Scientist: The target is a DUF433 domain-containing protein from Enterobacterales.

Target sequence: MTPINKNIGEYDFTAEKRAGIITGTISGEFPDSDASLPLLPFSGTFVAPSVEEAINDITRQFPDIEPAIIDLLRDEMLRAGY

Starting minibinder: SKELEEAIKFVKDIFNRAYSDFAKKRREYLKSEEEIKKLDEEVDKKADEEIAKGIKVLEEKFN

In silico complex, binder last:
Amino acid sequence: MTPINKNIGEYDFTAEKRAGIITGTISGEFPDSDASLPLLPFSGTFVAPSVEEAINDITRQFPDIEPAIIDLLRDEMLRAGY
Amino acid sequence: SKELEEAIKFVKDIFNRAYSDFAKKRREYLKSEEEIKKLDEEVDKKADEEIAKGIKVLEEKFN
Repeated sequence: MTPINKNIGEYDFTAEKRAGIITGTISGEFPDSDASLPLLPFSGTFVAPSVEEAINDITRQFPDIEPAIIDLLRDEMLRAGY
Repeated sequence: SKELEEAIKFVKDIFNRAYSDFAKKRREYLKSEEEIKKLDEEVDKKADEEIAKGIKVLEEKFN
């Protein structure tokens, strides 16, 4: 399967499917507009047996991610053949 | 269990690299060595925690 390593919206997204398992990471860029707020907004990992379970895990960890971004993450994995 | 061992190495490589890259980007916002050291410690801890969780998923899948 083709590895994924790209920016989707404001997030860095990586994924690879191997032996029936999708493993990857998602992390957020910290505030675009204000360097005085050096926070860690998002940094998470997922290990899941399917695209939908990976998406569910990401959504559970980061419930504030916009639905449009979730759709793009799903589409990227589906386009890669996951 | 050779496939399991390879999958564990795969998870470790991905997670350690991702958290290292995250920390590198985050350091750009920090001004002091103490803030950077704290960031590196938190990132290392988080990476270890997530690797442990990923290994549990792999062990359940392969067993």

None of these binders has been made or tested; their structures and binding outcomes are all predictions.

The first variant changes binder Phe15 to Ile, Ala18 to Val, Glu35 to Asp and Glu50 to Asn. Phe15 rests on target Thr23, Thr45 and Val47, Ala18 touches Thr25, Glu50 hydrogen-bonds to Thr45, and Glu35 has no steady contact. Does affinity improve?

Colleague: No, predicted affinity drops. The binder cannot be placed reliably, and no single replacement can be blamed.

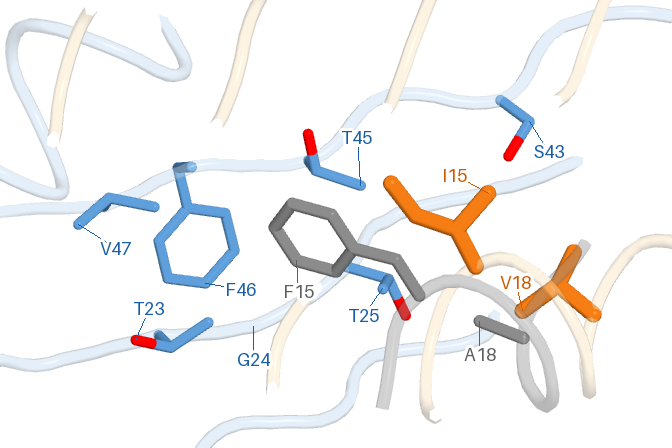
Binder Phe15 to Ile and Ala18 to Val, with old side chains in gray, new ones in orange and target residues, including Thr23, Thr25, Thr45 and Val47, in blue. Dashes in these pictures mark polar contacts in a single prediction; only those that persist from model to model count as bonds in the text.

Scientist: Binder Glu41, in helix 2, makes no lasting target contact. Does Glu41 to Lys bind better or worse than the starting design?

Colleague: Neither; predicted binding looks about equal. Lys41 also finds no partner, though the binder shifts: its Ile14 reaches target Glu16, while contacts from Tyr19 to target Thr45 and Lys61 to target Ile21 disappear.

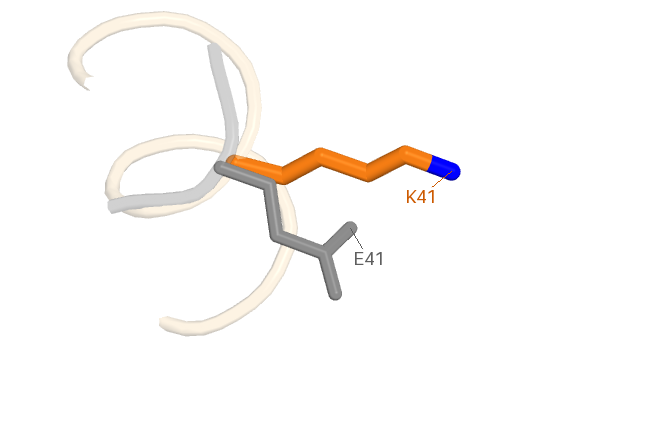
Binder Glu41 to Lys, with the old binder laid onto the new pose and no target residue close enough to draw.

Scientist: Binder Tyr19, in helix 1, lies against target Ser43 and Thr45, while binder Glu6 and Lys46 lack steady partners. Would Glu6 to Ser, Tyr19 to Asp and Lys46 to Arg compromise the hold?

Colleague: Yes, the predicted hold weakens. The geometry is uncertain, but trading an interface ring for a short, charged side chain may be costly.

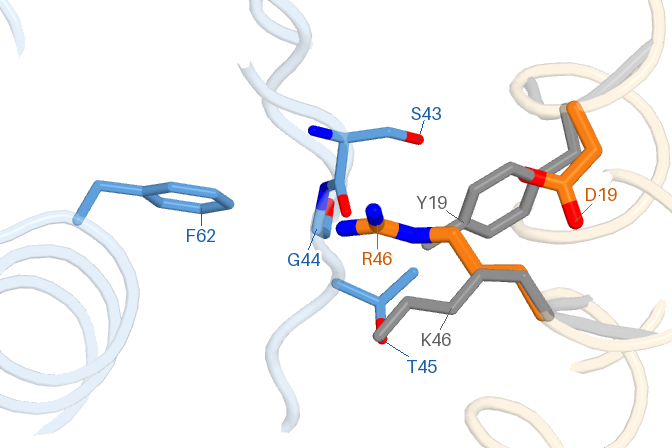
Binder Lys46 to Arg and Tyr19 to Asp, laid onto the earlier pose, with target Ser43, Thr45 and Phe62.

Scientist: Binder Arg26 touches target Leu40 and hydrogen-bonds to the backbone of target Leu39. The binder's own Leu39 grazes target Leu40, its Gly54 grazes target Val47, and its Tyr29 has no steady contact. Are Arg26 to Phe, Tyr29 to Leu, Leu39 to Tyr and Gly54 to Ile together harmful or helpful?

Colleague: Harmful, by prediction. No dependable arrangement emerges, though the added bulk at binder positions 39 and 54 might cause crowding.

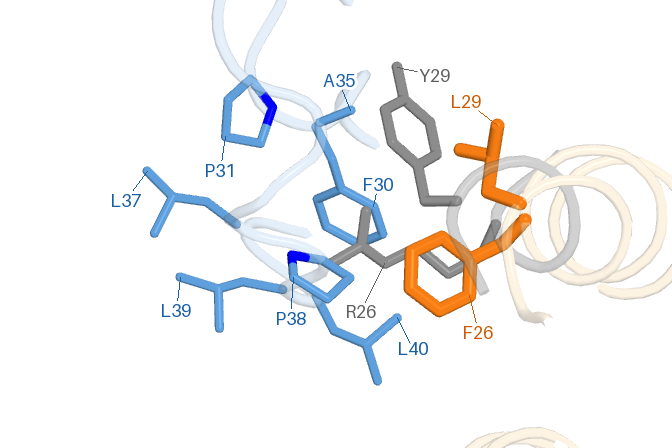
Binder Arg26 to Phe and Tyr29 to Leu, laid onto the earlier pose, with target Pro38, Leu39 and Leu40.

Scientist: Binder Phe10, Val11 and Phe15 all meet target Thr23. Phe10 also touches target Glu16 and Arg18, and Phe15 touches Thr45 and Val47. Predict how Phe10 to Glu, Val11 to Thr and Phe15 to Leu shift affinity.

Colleague: Downward; affinity is expected to drop. The new contacts are unclear, but a smaller, more polar patch may cover the target's strands less well.

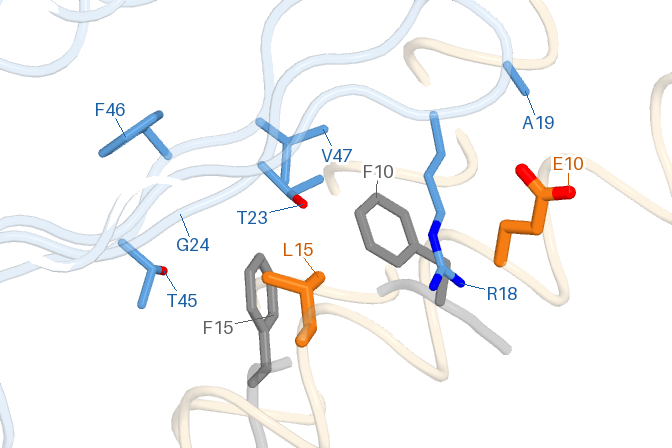
Binder Phe15 to Leu and Phe10 to Glu, with target Arg18, Thr23, Thr45 and Val47.

Scientist: Does binder Arg26 to Ala alone, removing the side chain that reaches target Leu39 and Leu40, improve affinity?

Colleague: No, predicted affinity is steady. Placement is doubtful, but the arginine's hydrogen bond seems dispensable here.

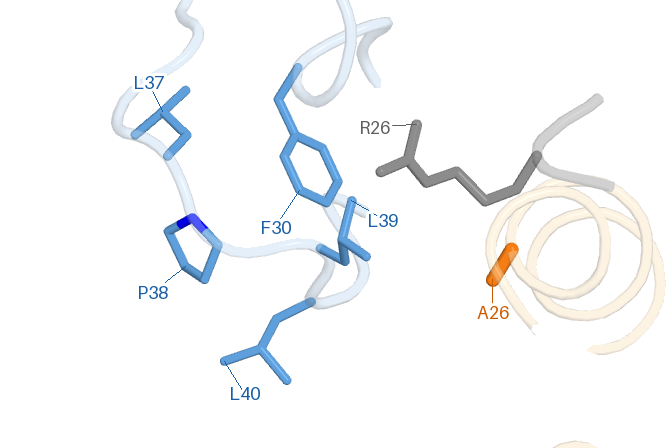
Binder Arg26 to Ala, with target Pro38, Leu39 and Leu40.

Scientist: Binder Glu50, in helix 2, touches and hydrogen-bonds to target Thr45. Is Glu50 to Thr better or worse than the running best, still the starting design?

Colleague: Neither; computed binding is about equal. Threonine can form hydrogen bonds too, but the structure is too uncertain to show one.

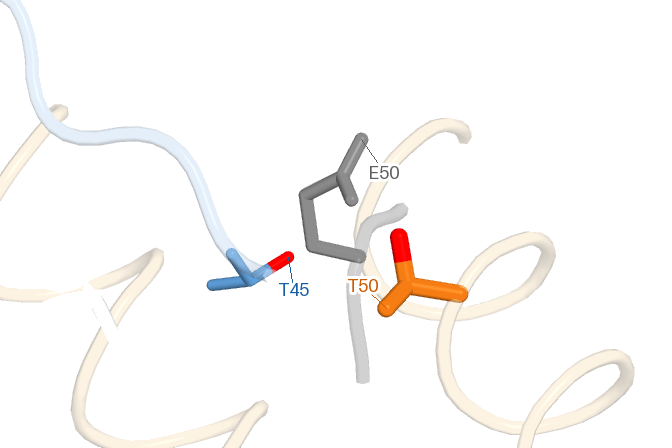
Binder Glu50 to Thr, with target Thr45.

Scientist: Would binder Glu50 to Asp, at that same contact with target Thr45, compromise the hold?

Colleague: Unlikely; the hold is predicted to tighten, making this the running best. Asp50 keeps the hydrogen bond without pressing against Thr45. Binder Phe15, Lys25 and Tyr29 gain contacts with target Phe46, Pro41 and Leu40, respectively. Perhaps the shorter acid lets helix 1 settle closer.

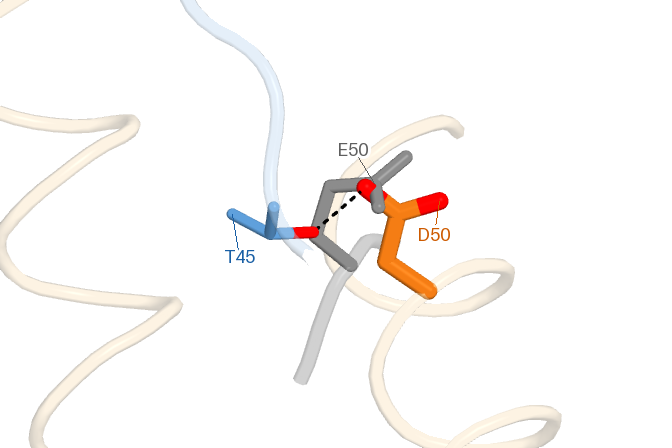
Binder Glu50 to Asp, with target Thr45.

Scientist: Binder Phe10, in helix 1, covers target Glu16, Arg18 and Thr23. Is Phe10 to Gln harmful or helpful?

Colleague: Harmful, the prediction suggests. Glutamine's contacts are unresolved, but it lacks the broad ring that probably suits the carbon-rich parts of those side chains.

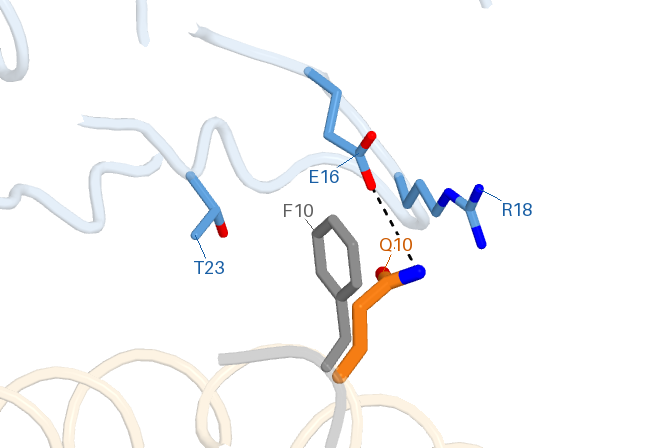
Binder Phe10 to Gln, with target Glu16, Arg18 and Thr23.

Scientist: Binder Lys61, near the end of helix 2, leans on target Gly20 and Ile21. Which way does Lys61 to His shift affinity?

Colleague: Upward; predicted affinity rises sharply, and His61 joins the running best. It keeps both contacts and adds a hydrogen bond to the backbone of target Ala19. A compact ring with polar nitrogens may suit this loop by packing and bonding at once.

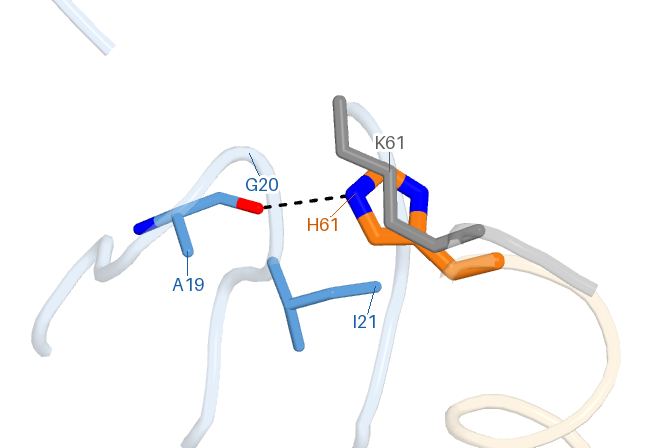
Binder Lys61 to His, with target Ala19, Gly20 and Ile21.

Scientist: Binder Ile14, Tyr19 and Phe62 touch target Thr23, Thr45 and Ala19, respectively, while binder Glu42 has no steady partner. Do Ile14 to Ala, Tyr19 to Lys, Glu42 to Ala and Phe62 to Leu improve affinity?

Colleague: No, predicted affinity drops steeply. How this variant sits is unclear, but it plausibly gives up nonpolar packing in several places.

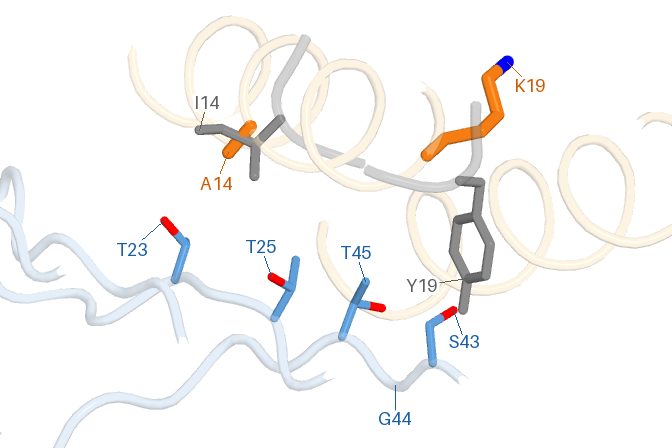
Binder Ile14 to Ala and Tyr19 to Lys, with target Thr23, Thr25, Ser43 and Thr45.

Scientist: Binder Phe10 still lies across target Glu16, Arg18 and Thr23. Does Phe10 to Glu alone bind better or worse than the running best?

Colleague: Worse, as modelled. Glu10 forms a salt bridge with target Arg18, but loses Thr23 and sits near the like-charged Glu16. Repulsion and lost packing probably outweigh the bridge.

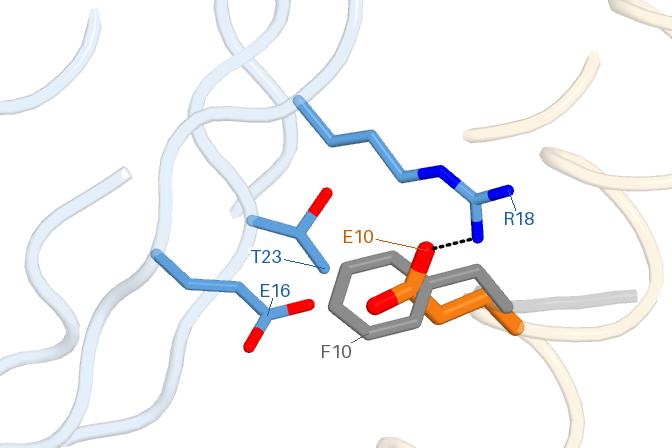
Binder Phe10 to Glu, with target Glu16, Arg18 and Thr23.

Scientist: Binder Tyr19 touches target Thr45 and Asp50 hydrogen-bonds to it, while binder Leu39 has no stable contact. Would Tyr19 to Gln, Leu39 to Glu and Asp50 to Tyr compromise the hold?

Colleague: Yes, the predicted hold is far weaker. There is no trustworthy structure, though disturbing both of these partners of Thr45 may be responsible.

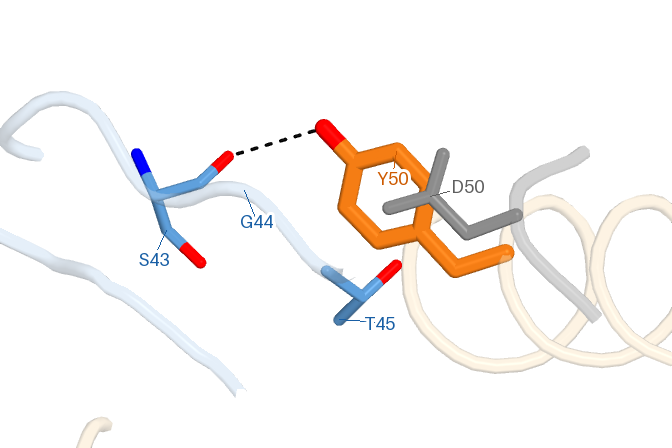
Binder Asp50 to Tyr, with target Ser43, Gly44 and Thr45.

Scientist: Binder Ile14 meets target Thr23, Phe22 meets target Pro41 and Ser43, and binder Leu39 remains unpartnered. Are Ile14 to Leu, Phe22 to Leu and Leu39 to Ala harmful or helpful?

Colleague: Neither, by prediction, so the running best stands. Leu14 moves to target Gly24 and Thr25, and Leu22 adds target Phe42. Binder Tyr19 gains target Ser43 and a hydrogen bond to Thr45, and binder Tyr29 bonds to target Glu29. Losses may offset these gains: binder Phe10 leaves target Glu16, and binder Ala18 leaves Thr25.

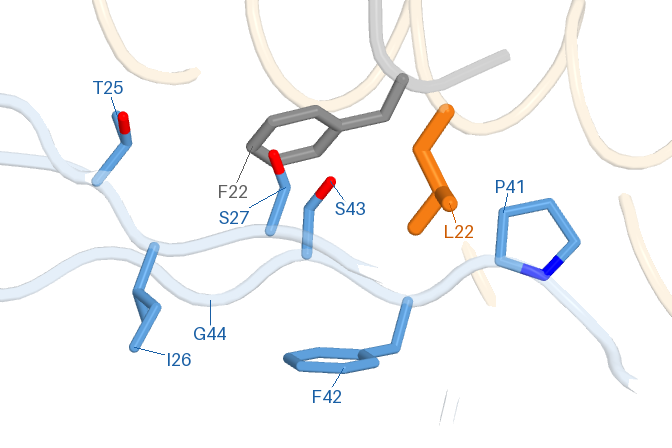
Binder Phe22 to Leu, with target Pro41, Phe42 and Ser43.

Scientist: Binder Ala7, early in helix 1, has no steady contact, Ile14 touches target Thr23, and Asp50 bonds to target Thr45. Predict how Ala7 to Glu, Ile14 to Leu and Asp50 to Gln shift affinity.

Colleague: Upward; computed affinity rises, and all three carry forward. Glu7 forms a salt bridge with target Arg18, Leu14 lies on target Gly24 and Thr25, and Gln50 hydrogen-bonds to both the side chain and backbone of Thr45. Binder Tyr19 also bonds to Thr45, and Tyr29 to the backbone of target Leu39, while Phe10 and Ala18 lose the same contacts as in the previous variant. The new polar pairings may explain the gain, but no replacement is isolated.

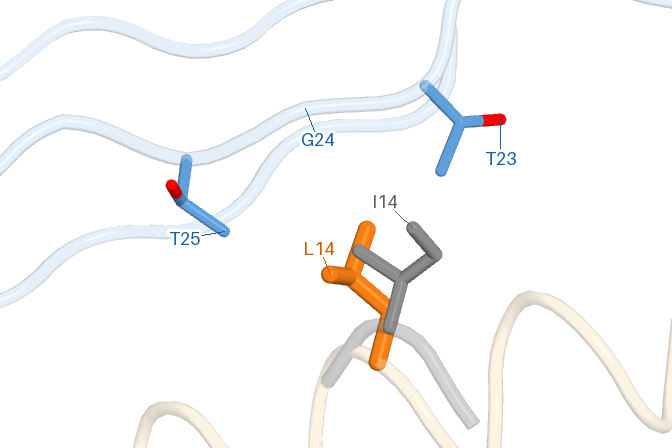
Binder Ile14 to Leu, with target Thr23, Gly24 and Thr25.

Scientist: Binder Leu14 touches target Gly24 and Thr25, and Phe15 spans target Thr23, Thr45, Phe46 and Val47. Binder Arg26 now touches target Pro41 and bonds to its backbone, and Val57 meets target Val47. Do Leu14 to Gln, Phe15 to Leu, Arg26 to Phe and Val57 to Leu improve affinity?

Colleague: No, predicted affinity falls greatly. The binder shifts, Gln14 has no steady partner, Leu15 loses target Thr23 and Phe46, and Phe26 lacks the hydrogen bond. Binder Phe10, Val11 and Phe22 lose contacts too. Leu57 adds target Ile21, Ala48 and Pro49, but these and other gains apparently cannot make up for loosening helix 1.

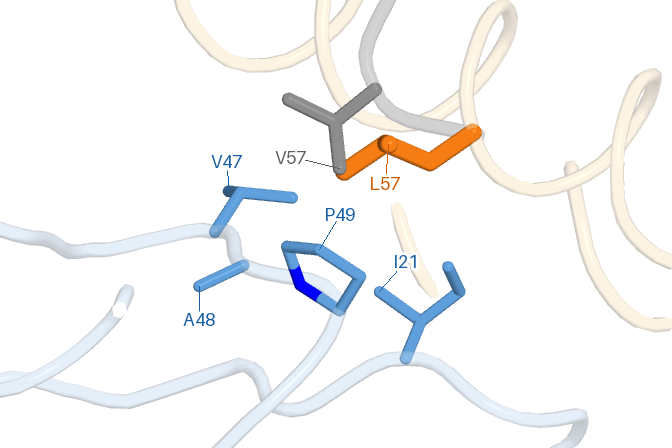
Binder Val57 to Leu, with target Ile21, Val47, Ala48 and Pro49.

Scientist: Binder Phe10 rests on target Arg18 and Thr23, and Phe22 on target Pro41, Phe42 and Ser43. Binder Glu35 and Leu39 lack steady contacts. Do Phe10 to Tyr, Phe22 to Leu, Glu35 to Asp and Leu39 to Ser leave binding better or worse?

Colleague: Better, as predicted binding goes, so this becomes the running best. Tyr10 keeps the ring's contacts and hydrogen-bonds to target Glu16. Leu22 keeps the same partners, while Asp35 and Ser39 have none. Binder Tyr19 gains a bond to the backbone of target Thr45, and binder Lys46 one to target Gln61. Binder Tyr29 switches its bond from target Leu39 to Glu29, and Leu14 leaves target Gly24. The new hydroxyl at position 10 plausibly helps, though its share cannot be separated.

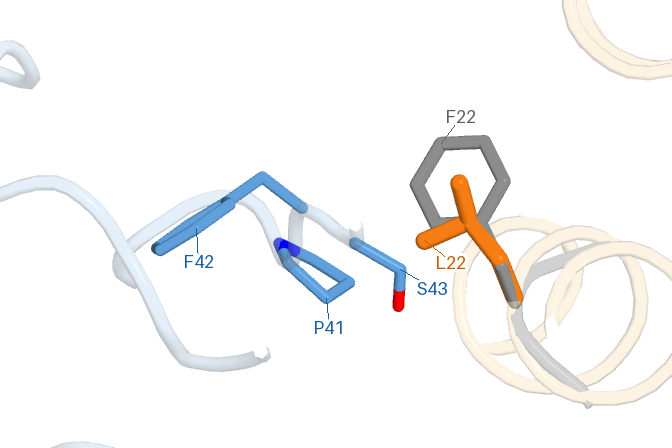
Binder Phe22 to Leu, with target Pro41, Phe42 and Ser43.

Scientist: Binder Tyr19 now sits against target Thr45 and bonds to its side chain and backbone. Would Tyr19 to Phe compromise the hold?

Colleague: Unlikely; the predicted hold stays about the same, and Tyr19 is kept. Phe19 touches target Ser43 and Thr45 without those bonds, and binder Lys46 loses its bond to target Gln61. The ring seems to matter more than the hydroxyl.

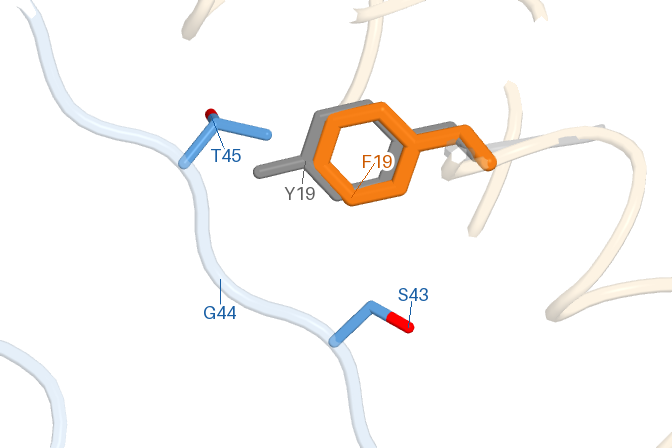
Binder Tyr19 to Phe, with target Ser43, Gly44 and Thr45.

Scientist: Which design is best overall?

Colleague: The binder carrying Glu7, Tyr10, Leu14, Leu22, Asp35, Ser39, Gln50 and His61. It is predicted to bind far better than the start, with a confidently modelled interface.

Final sequence: SKELEEEIKYVKDLFNRAYSDLAKKRREYLKSEEDIKKSDEEVDKKADEQIAKGIKVLEEHFN

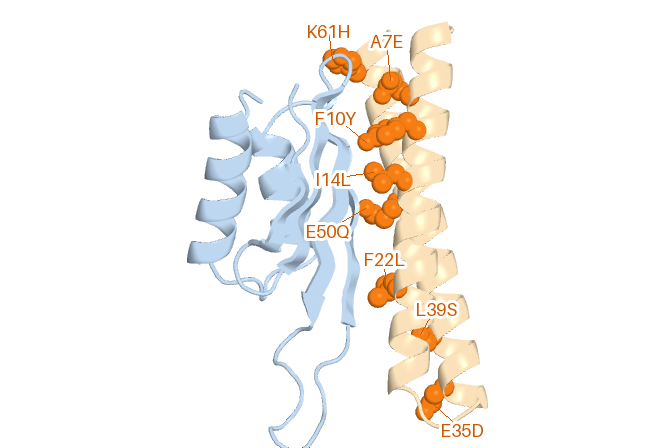
The whole final complex, with the target pale blue, the binder pale orange and side chains that differ from the start as orange spheres.

Scientist: What does this target want from a binder?

Colleague: The predictions favor a largely nonpolar face on helix 1 against the target's strands. That means aromatic rings at binder position 10, over target Arg18 and Thr23, and at 15 and 19, around target Thr45. Leucine is accommodated at 14 and 22, and Glu7 can pair with target Arg18.

On helix 2, they favor Asp or Gln at 50 to hydrogen-bond with target Thr45, and keep nonpolar residues at 57 and 58 over target Val47. His61, bonding to the backbone of target Ala19, gives the largest predicted gain from a single replacement.

They argue against Gln or Glu at binder position 10, even when a salt bridge forms. Losing the rings at 15 or 19, making 14 small or polar, and putting Tyr at 50 also look best avoided, although that evidence comes only from combined replacements.